# Fitting a Helical Minibinder to a Spo0A Homolog

A surface that mixes greasy and charged groups poses a double problem: a binder must cover the nonpolar side chains without stranding nearby charges away from water or a partner. Our target, a stage 0 sporulation protein A homolog from Eubacteriales Family XII. Incertae Sedis, offers such a site. One helix displays aspartates and a tyrosine, while a neighboring loop and helix add phenylalanine, leucine and proline.

The target sequence, which may be one domain of the protein: MAKILIVEDDLDINDGLTYALSKEGHFVVQSFGKEVINDFNYDLAILDVNLPGTDGFTLSKCFKCPILFLTAKNLEEDMLNGFSLGCEDYITKPFSLPVLKERVNVIIRRNTRTSTYAIKGLSYDKDRCQLEIDSAPVKLTKREHQILSYLIAARGKVVTKGMLLEGIWDVDGEFVNEGTVSVTVNRLRKKMDPDGRWIQTIFGIGYKWSESNENY

The starting minibinder, 71 residues long: RRREFRIALRAFAYFFKQVRSESDEKLPPEFEELLDKFRSALNGGNASDEYLDKLAKKLWDLLERMYERRR

This is the structural model for those sequences.
């Protein structure tokens, strides 16, 4: 589960990437290259090299996370012929679903050396399913862990109930309604966030993970 | 959910076009039929989210099998 930014001006390519990676359980944020990007807090950025008004290489320098470039076949040959930005990963367009999945998986695996998410008052090891609140262990169910991981991955962005349905239940082939999502989020909140320190309800829309303990 | 289904529609079309262009074999005719059903249901505006989810899952499962067959 990762927070992934996609910057690609082609609607079909952007939607293809978004749907495929969302089915893998990632939280995907789309940009079509026309908006100023002011948020760089992602686990992976997928950047088209050729964007209107800029290039993906220049944009990549604003990020501290790994970059996966989308390139044309011609540009791939230039990278092989000594293009010095070759310490980054890339995929040629058009791309196949297996190649996309494998590249993203490799990059995310390389960057999971620290599997623990830690902020003031909370420590969560997603790989070991270990949650501590104020240094006390808290037991969660499988679905509660999946929701928590999803919200943390999407930190700072609003997550709709439909996104949770797609990212958690639909991935396992279990189709439930939004009422089931609400009940499960409420159970999670009672176990780990009764004072509303991190999980915010955005009424009529969904939920948001807030990293600021000072706002509770 | 309508935006999410439109994203799915574009994804199905994008990946299907690629599988078709890379294959010497005939592709399953039911994929194009299901895609047309999905598009028509989405554009008609009266289909339930549950029906659209069912079609999208069938389409995605078919796509994944077509790629696995190639590798």
């Amino acid at each position: 589960m990762a927070k992934i930014l996609i910057v690609e001006d082609d609607l079909d390519i952007n939607d293809g990437l978004t749907y495929a990676l969302s089915k893998e359980g990632h939280f995907v944020v789309q940009s079509f290259g026309k908006e100023v990007i002011n948020d760089f807090n992602y686990d992976l950025a997928i950047l088209d090299v050729n964007l209107p008004g800029t290039d993906g290489f220049t944009l990549s320098k604003c990020f501290k996370c790994p970059i996966l470039f989308l390139t044309a076949k011609n540009l791939e040959e230039d990278m092989l012929n000594g293009f010095s930005l070759g310490c980054e990963d890339y995929i040629t367009k058009p791309f196949s679903l297996p190649v996309l999945k494998e590249r993203v998986n490799v990059i995310i695996r390389r960057n999971t050396r620290t599997s623990t998410y830690a902020i003031k008052g909370l420590s969560y090891d997603k790989d070991r399913c270990q949650l501590e609140i104020d240094s006390a262990p808290v037991k969660l169910t499988k679905r509660e862990h999946q929701i928590l991981s999803y919200l943390i991955a999407a930190r700072g962005k609003v997550v709709t109930k439909g996104m949770l349905l797609e990212g958690i239940w639909d991935v396992d082939g279990e189709f439930v309604n939004e009422g089931t999502v609400s009940v499960t989020v409420n159970r999670l909140r009672k176990k780990m966030d009764p004072d509303g320190r991190w999980i915010q309800t955005i009424f009529g829309i969904g939920y948001k993970w807030s990293e600021s303990n000072e706002n509770y | 959910r309508r935006r999410e289904f439109r994203i799915a529609l574009r994804a199905f079309a994008y990946f299907f076009k690629q599988v078709r262009s890379e294959s010497d074999e005939k592709l399953p005719p039911e994929f194009e039929e299901l895609l047309d059903k999905f598009r028509s249901a989405l554009n008609g505006g009266n289909a339930s989210d549950e029906y659209l989810d069912k079609l999208a899952k069938k389409l995605w499962d078919l796509l994944e099998r077509m790629y696995e067959r190639r590798r």

Every structure and binding outcome here is predicted by computation, and none has been measured.

The binder presents helices 1 and 3 to the site. Helix 1 runs past target D15 and Y19 toward the loop bearing target F95, and helix 3 lies against target K23, L97 and P98. Each mutant is made from, and compared with, the working design, meaning the best sequence so far.

## E64Y

Binder E64, on helix 3, forms a salt bridge with target K101 but also sits near the like charge of target E24. With tyrosine here, the mutant is a poorer predicted binder and is set aside. The ring rests on target L97, the salt bridge is gone, and binder I7 loses contact with target T18. The charge pair is probably worth more than the new packing.

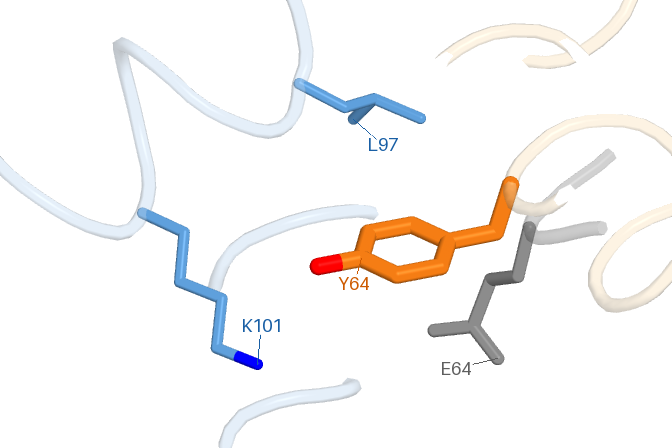
E64Y beside target L97 and K101, with the old side chain gray, the new one orange and target residues blue. Dashes in these pictures mark polar contacts in a single prediction; some don't hold up in repeat predictions, and the text doesn't count them.

## A8W

On helix 1, binder A8 puts its methyl group against target Y19. Tryptophan in its place gives a far poorer predicted binder, for which no reliable complex emerges. The space next to the tyrosine likely cannot hold an indole, and the alanine stays.

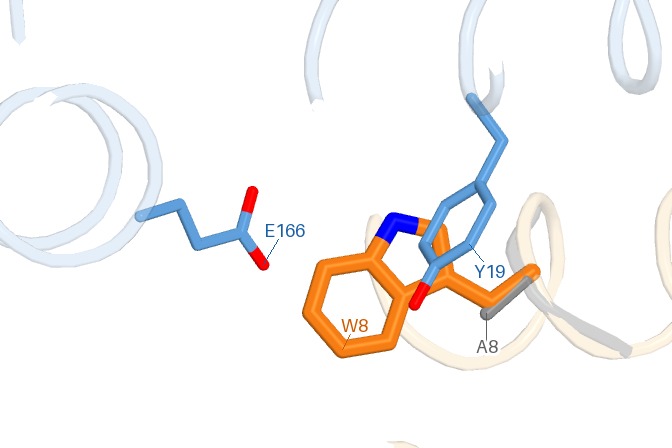
A8W laid onto the working design's pose, with target Y19 and E166.

## K57G

This mutation removes the side chain of binder K57, which only grazes target G173. The result is a poorer predicted binder, so lysine is retained. Glycine makes no lasting contact, and binder Q18 loses its hydrogen bond to the backbone of target F95. Because glycine favors flexibility, it may loosen helix 3 and disturb the fit at a distance.

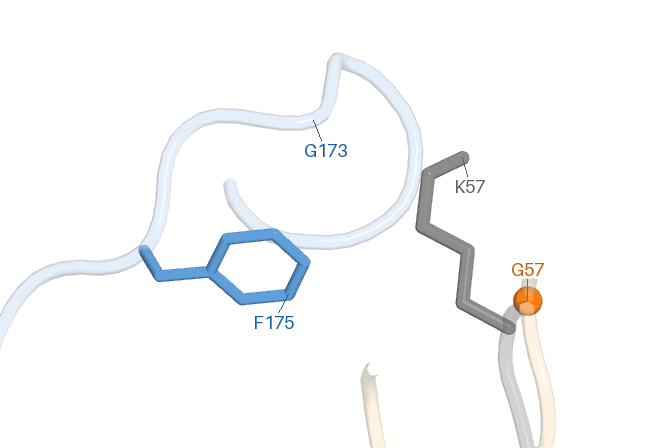
K57G with target G173 and F175.

## L63I

Binder L63, on helix 3, has no persistent contact with the target. Its isomer isoleucine makes a better predicted binder, and L63I enters the working design. The new side chain just brushes target L97, while binder F15 loses target A20 and binder Y67 loses target S96. These contacts do not explain the gain.

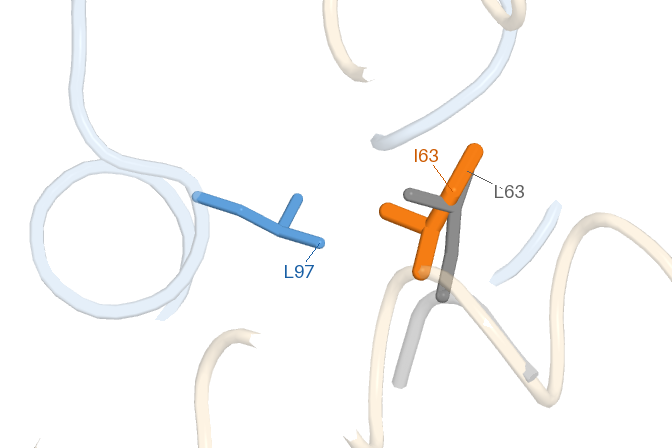
L63I with target L97.

## R1Y and W60M

Binder R1, at the chain's tip, skims target E166, whereas binder W60 spreads across target Y19, A20, K23 and L97. Changing them to tyrosine and methionine yields a far poorer predicted binder with no dependable placement, and neither mutation is kept. A slender methionine probably cannot cover what the indole does, although R1Y may contribute.

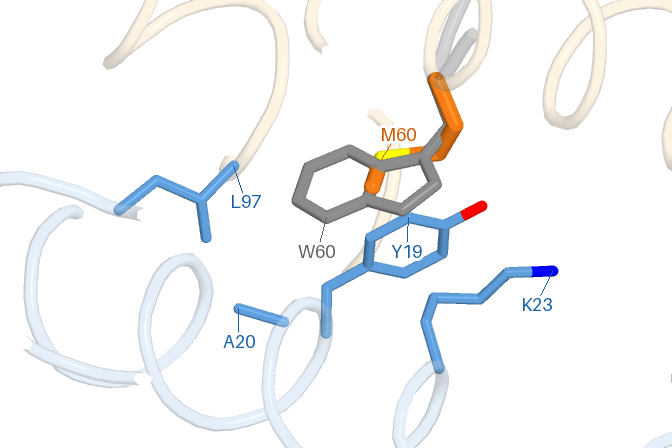
W60M laid onto the working design's pose, with target Y19, A20, K23 and L97.

## A11T and W60Y

Here tyrosine takes over the broad patch under binder W60, and threonine replaces binder A11, which lies against target Y19. This mutant is also a far poorer predicted binder and is dropped. Its bound position is uncertain. The branched threonine may crowd target Y19, the smaller ring may leave a gap, or both.

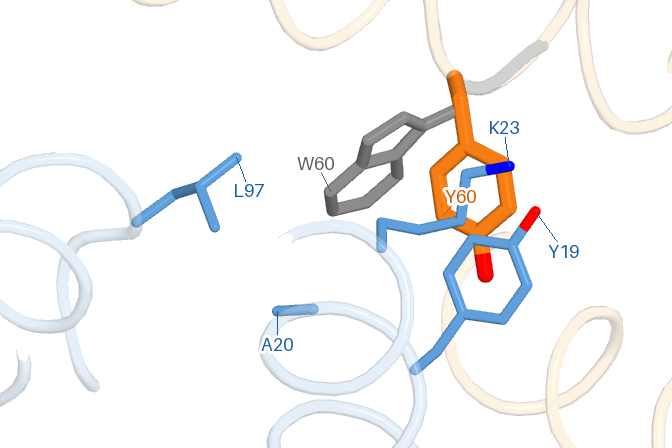
W60Y superimposed on the working design's pose, with target Y19, A20, K23 and L97.

## D53G and A56W

On helix 3, binder D53 lies near the similarly negative target D170, and binder A56 lightly touches target Y19. With glycine and tryptophan substituted, the mutant is a far poorer predicted binder, and the working design stands. No convincing complex forms in the model. Any relief of repulsion is plausibly outweighed by a floppier helix or by bulk beside the tyrosine.

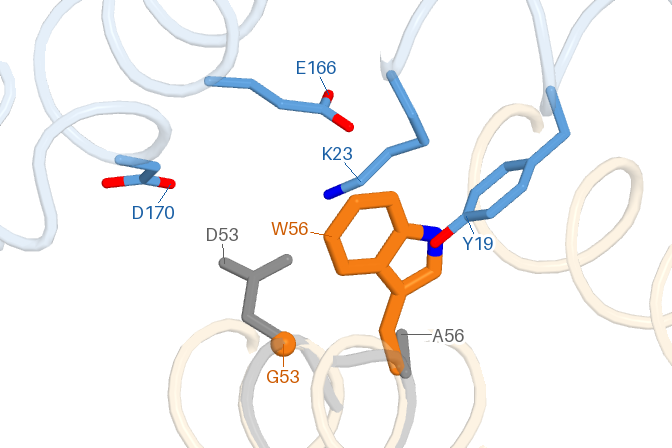
A56W and D53G laid onto the working design's pose, with target Y19, K23, E166 and D170.

## R2E and F15Q

Binder R2 has no regular partner on the target, while binder F15 nestles among target G16, F95 and L97. Glutamate and glutamine at these positions produce a far poorer predicted binder, which cannot be placed reliably and is discarded. A polar amide would suit this greasy hollow badly, though the charge reversal is not tested alone.

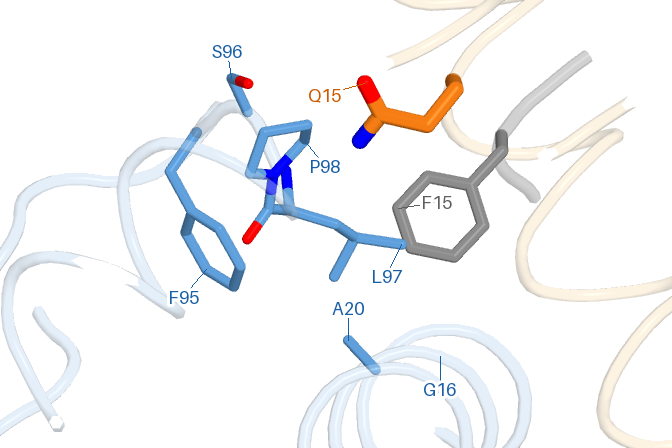
F15Q with target G16, A20, F95, S96, L97 and P98.

## A8E and F15Y

This mutant puts a carboxylate where binder A8 meets target Y19 and adds a hydroxyl to binder F15 in its hollow. It proves a far poorer predicted binder, without a trustworthy pose, and is not carried forward. Together with A8W, the result suggests that position 8 needs to be small. Burying an unpaired hydroxyl could also be costly.

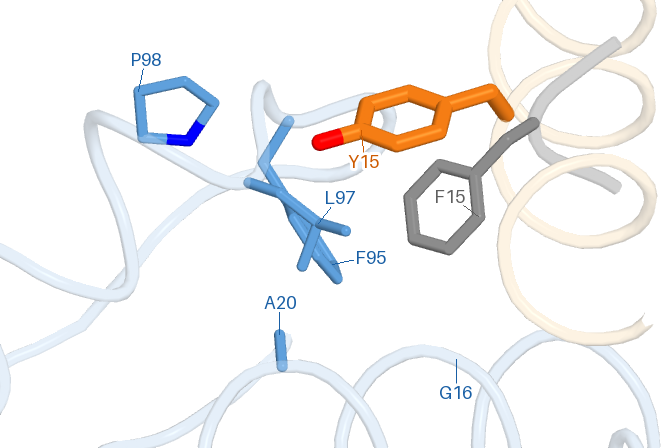
F15Y with target G16, A20, F95, L97 and P98.

## F12K

Binder F12 is another of the residues pressed against target Y19. Lysine here is enough to make a far poorer predicted binder, so phenylalanine remains. The model finds no secure arrangement, presumably because a flexible, charged chain is a weak substitute for a flat, nonpolar ring.

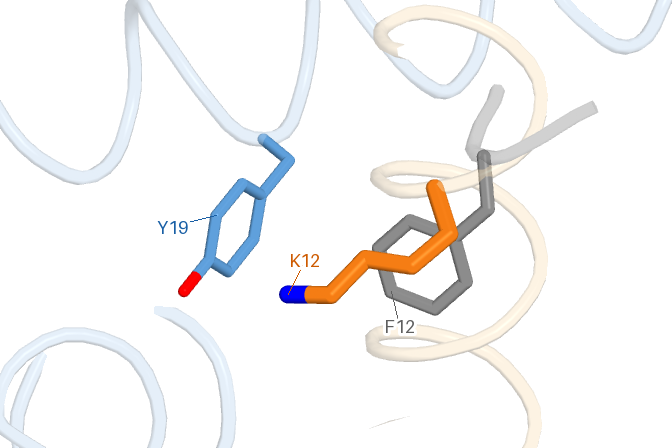
F12K with target Y19.

## Y14R and E64F

In the working design, binder Y14 lies against target D12, I13 and F95 and hydrogen bonds to the backbone of the last. Binder E64 still pairs with target K101. Replacing them with arginine and phenylalanine gives a far poorer predicted binder, which is rejected.

The binder now sits differently. Its R14 forms salt bridges with target D12 and D15, touches target L11 and hydrogen bonds to that residue's backbone. Its F64 meets target I13, F95 and L97. These contacts look attractive individually, but apparently do not make up for the arrangement they replace.

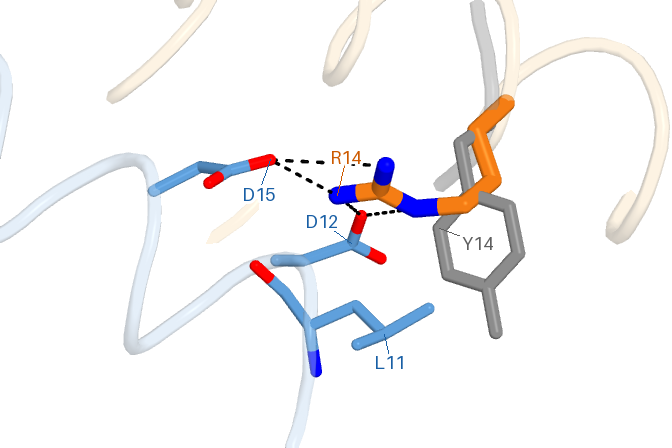
Y14R with target L11, D12 and D15, the old binder laid onto the new pose.

## F15W and P29R

Tryptophan enlarges the ring of binder F15, which contacts target G16, F95 and L97. Arginine replaces binder P29, a helix 2 residue with no stable target contact. The pair makes a better predicted binder, and both mutations join L63I in the working design.

Binder W15 keeps the old partners, adds target A20, S96 and L100, and hydrogen bonds to the backbone of target G16. Elsewhere, binder Y67 regains target S96, binder E4 no longer lies near the like charge of target E166, and binder Y14 stops packing against target F95. An indole offers both a wider face and an NH donor, which likely suits this hollow. Binder R29 does not engage the target, but an indirect contribution cannot be excluded.

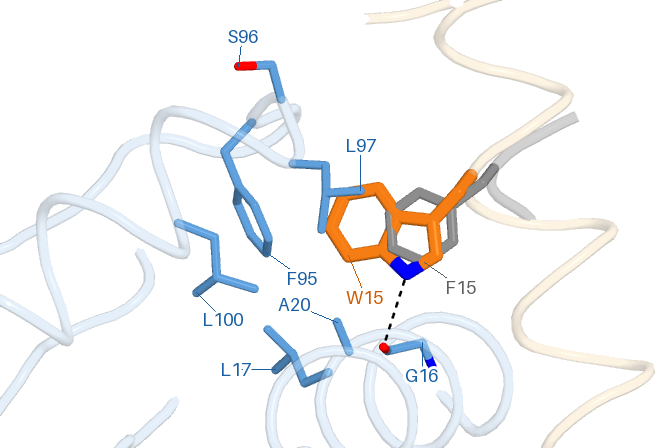
F15W with target G16, L17, A20, F95, S96, L97 and L100.

## K54R and R71Q

Neither binder K54, on helix 3, nor the terminal R71 holds on to the target. With arginine and glutamine there, predicted binding is essentially unchanged, as is the working design. The new side chains also find no partner, which probably accounts for the indifference.

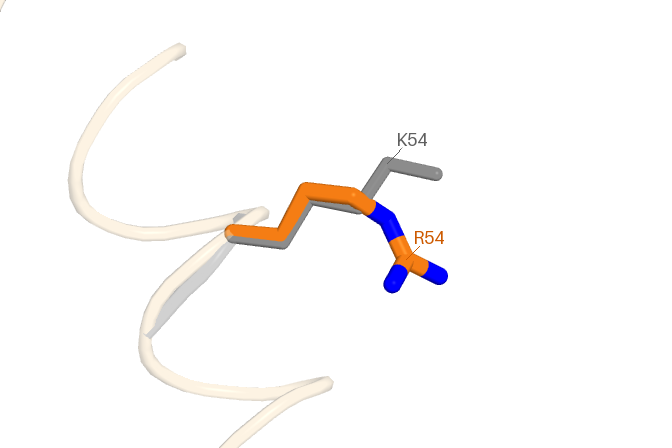
K54R, the old binder laid onto the new pose, with no target residue near enough to draw.

## R10H

Binder R10 leans on target L11 and forms salt bridges with target D12 and D15. The histidine mutant is a comparable predicted binder and is not adopted. Its ring touches target L11 and D15 and hydrogen bonds to the latter, suggesting that a hydrogen bond can serve about as well as salt bridges at this acidic edge.

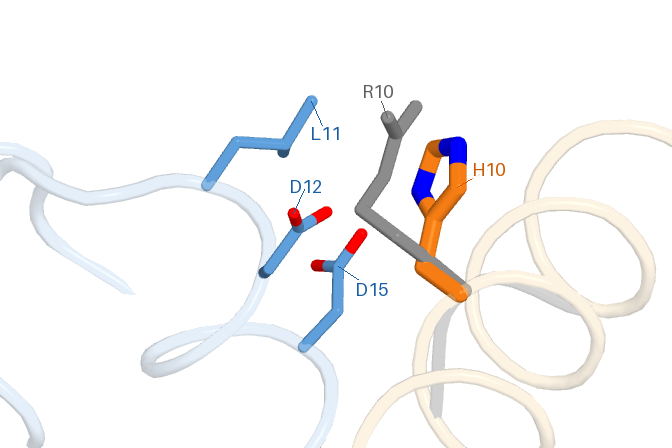
R10H with target L11, D12 and D15.

## F12H

Histidine offers a smaller, more polar ring where binder F12 meets target Y19. The mutant is a poorer predicted binder, so the mutation is left behind. Histidine still lies against the tyrosine and costs less than lysine does. The series suggests that a flat ring preserves the fit and a nonpolar one improves it.

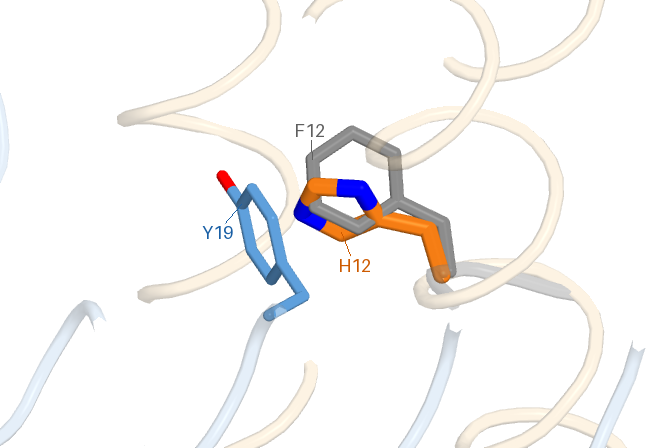
F12H with target Y19, the old binder laid onto the new pose.

## A13K

Binder A13 falls between two interface residues but has no consistent contact of its own. Lysine leaves predicted binding about level and is not taken up. It too stays clear of the target, probably because the turn of the helix points this position away.

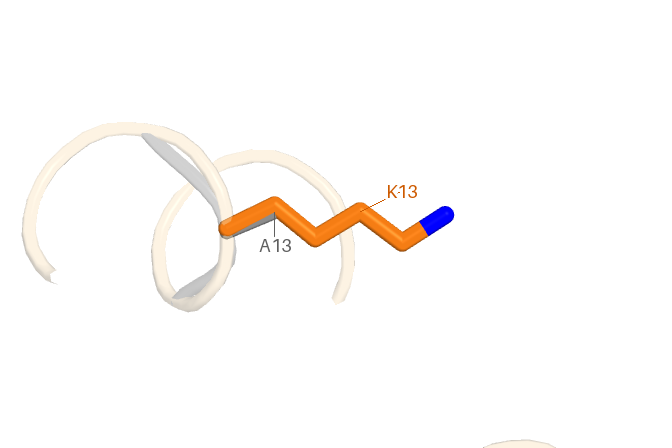
A13K, the old binder laid onto the new pose, with no target residue in drawing range.

## R70P

Binder R70 lies in the tail after helix 3, without a steady partner. Proline makes neither a better nor a poorer predicted binder, and arginine stays. The proline does not engage the target, but binder K57 now rests on target F175, while binder E4 and D53 approach the like charges of target E166 and D170. These shifts may cancel or simply matter little.

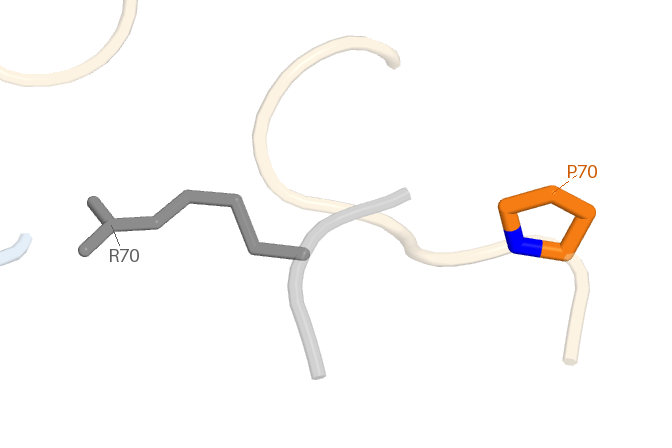
R70P, the old binder laid onto the new pose, with no target residue close enough to show.

## R39E

This mutation reverses the charge of binder R39, a helix 2 residue with no sustained target contact. The mutant is about as good a predicted binder as the working design, which is retained. Glutamate likewise finds no partner, consistent with a position outside the interface.

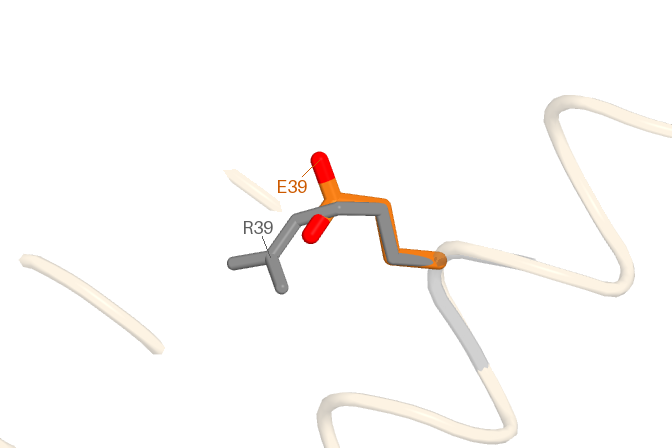
R39E, the old binder laid onto the new pose, with no target residue nearby to draw.

## The design with F15W, P29R and L63I

The best design overall carries these three mutations. It is a far better predicted binder than the starting sequence, and its interface is modelled with confidence.

Its sequence: RRREFRIALRAFAYWFKQVRSESDEKLPREFEELLDKFRSALNGGNASDEYLDKLAKKLWDLIERMYERRR

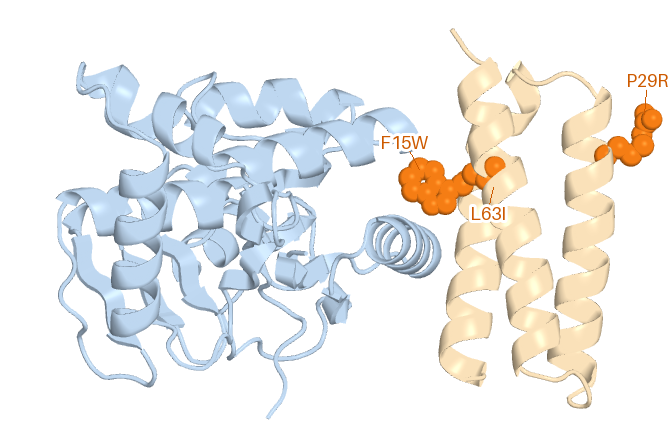
The whole final complex, with the target pale blue, the binder pale orange and the side chains changed by F15W, P29R and L63I as orange spheres.

## What this target wants from a binder

The predictions favor two broad aromatic anchors. Binder W15 fills the hollow lined by target G16, A20, F95, L97 and L100 and makes a backbone hydrogen bond, while binder W60 spans target Y19, A20, K23 and L97. Around target Y19, they favor a nonpolar ring at binder position 12 and a small side chain at 8. Small residues may also be needed at 11 and 56, although the evidence there, as for both anchors, comes from paired mutations.

At the rim, binder I7 covers target D15 and T18, binder Y14 covers target D12 and I13, and binder Y67 covers target S96 through P98. The favored polar partners are an arginine or histidine at binder position 10, facing target D15, and a glutamate at 64, facing target K101. Isoleucine is preferred to leucine at 63, for reasons the contacts leave open.

The predictions argue against crowding target Y19, putting polar residues at binder position 12, shrinking either anchor, introducing glycine into helix 3, and trading the salt bridge at 64 for a ring. Binder positions 13, 39, 54, 70 and 71 accept the substitutions tried with little change in predicted binding.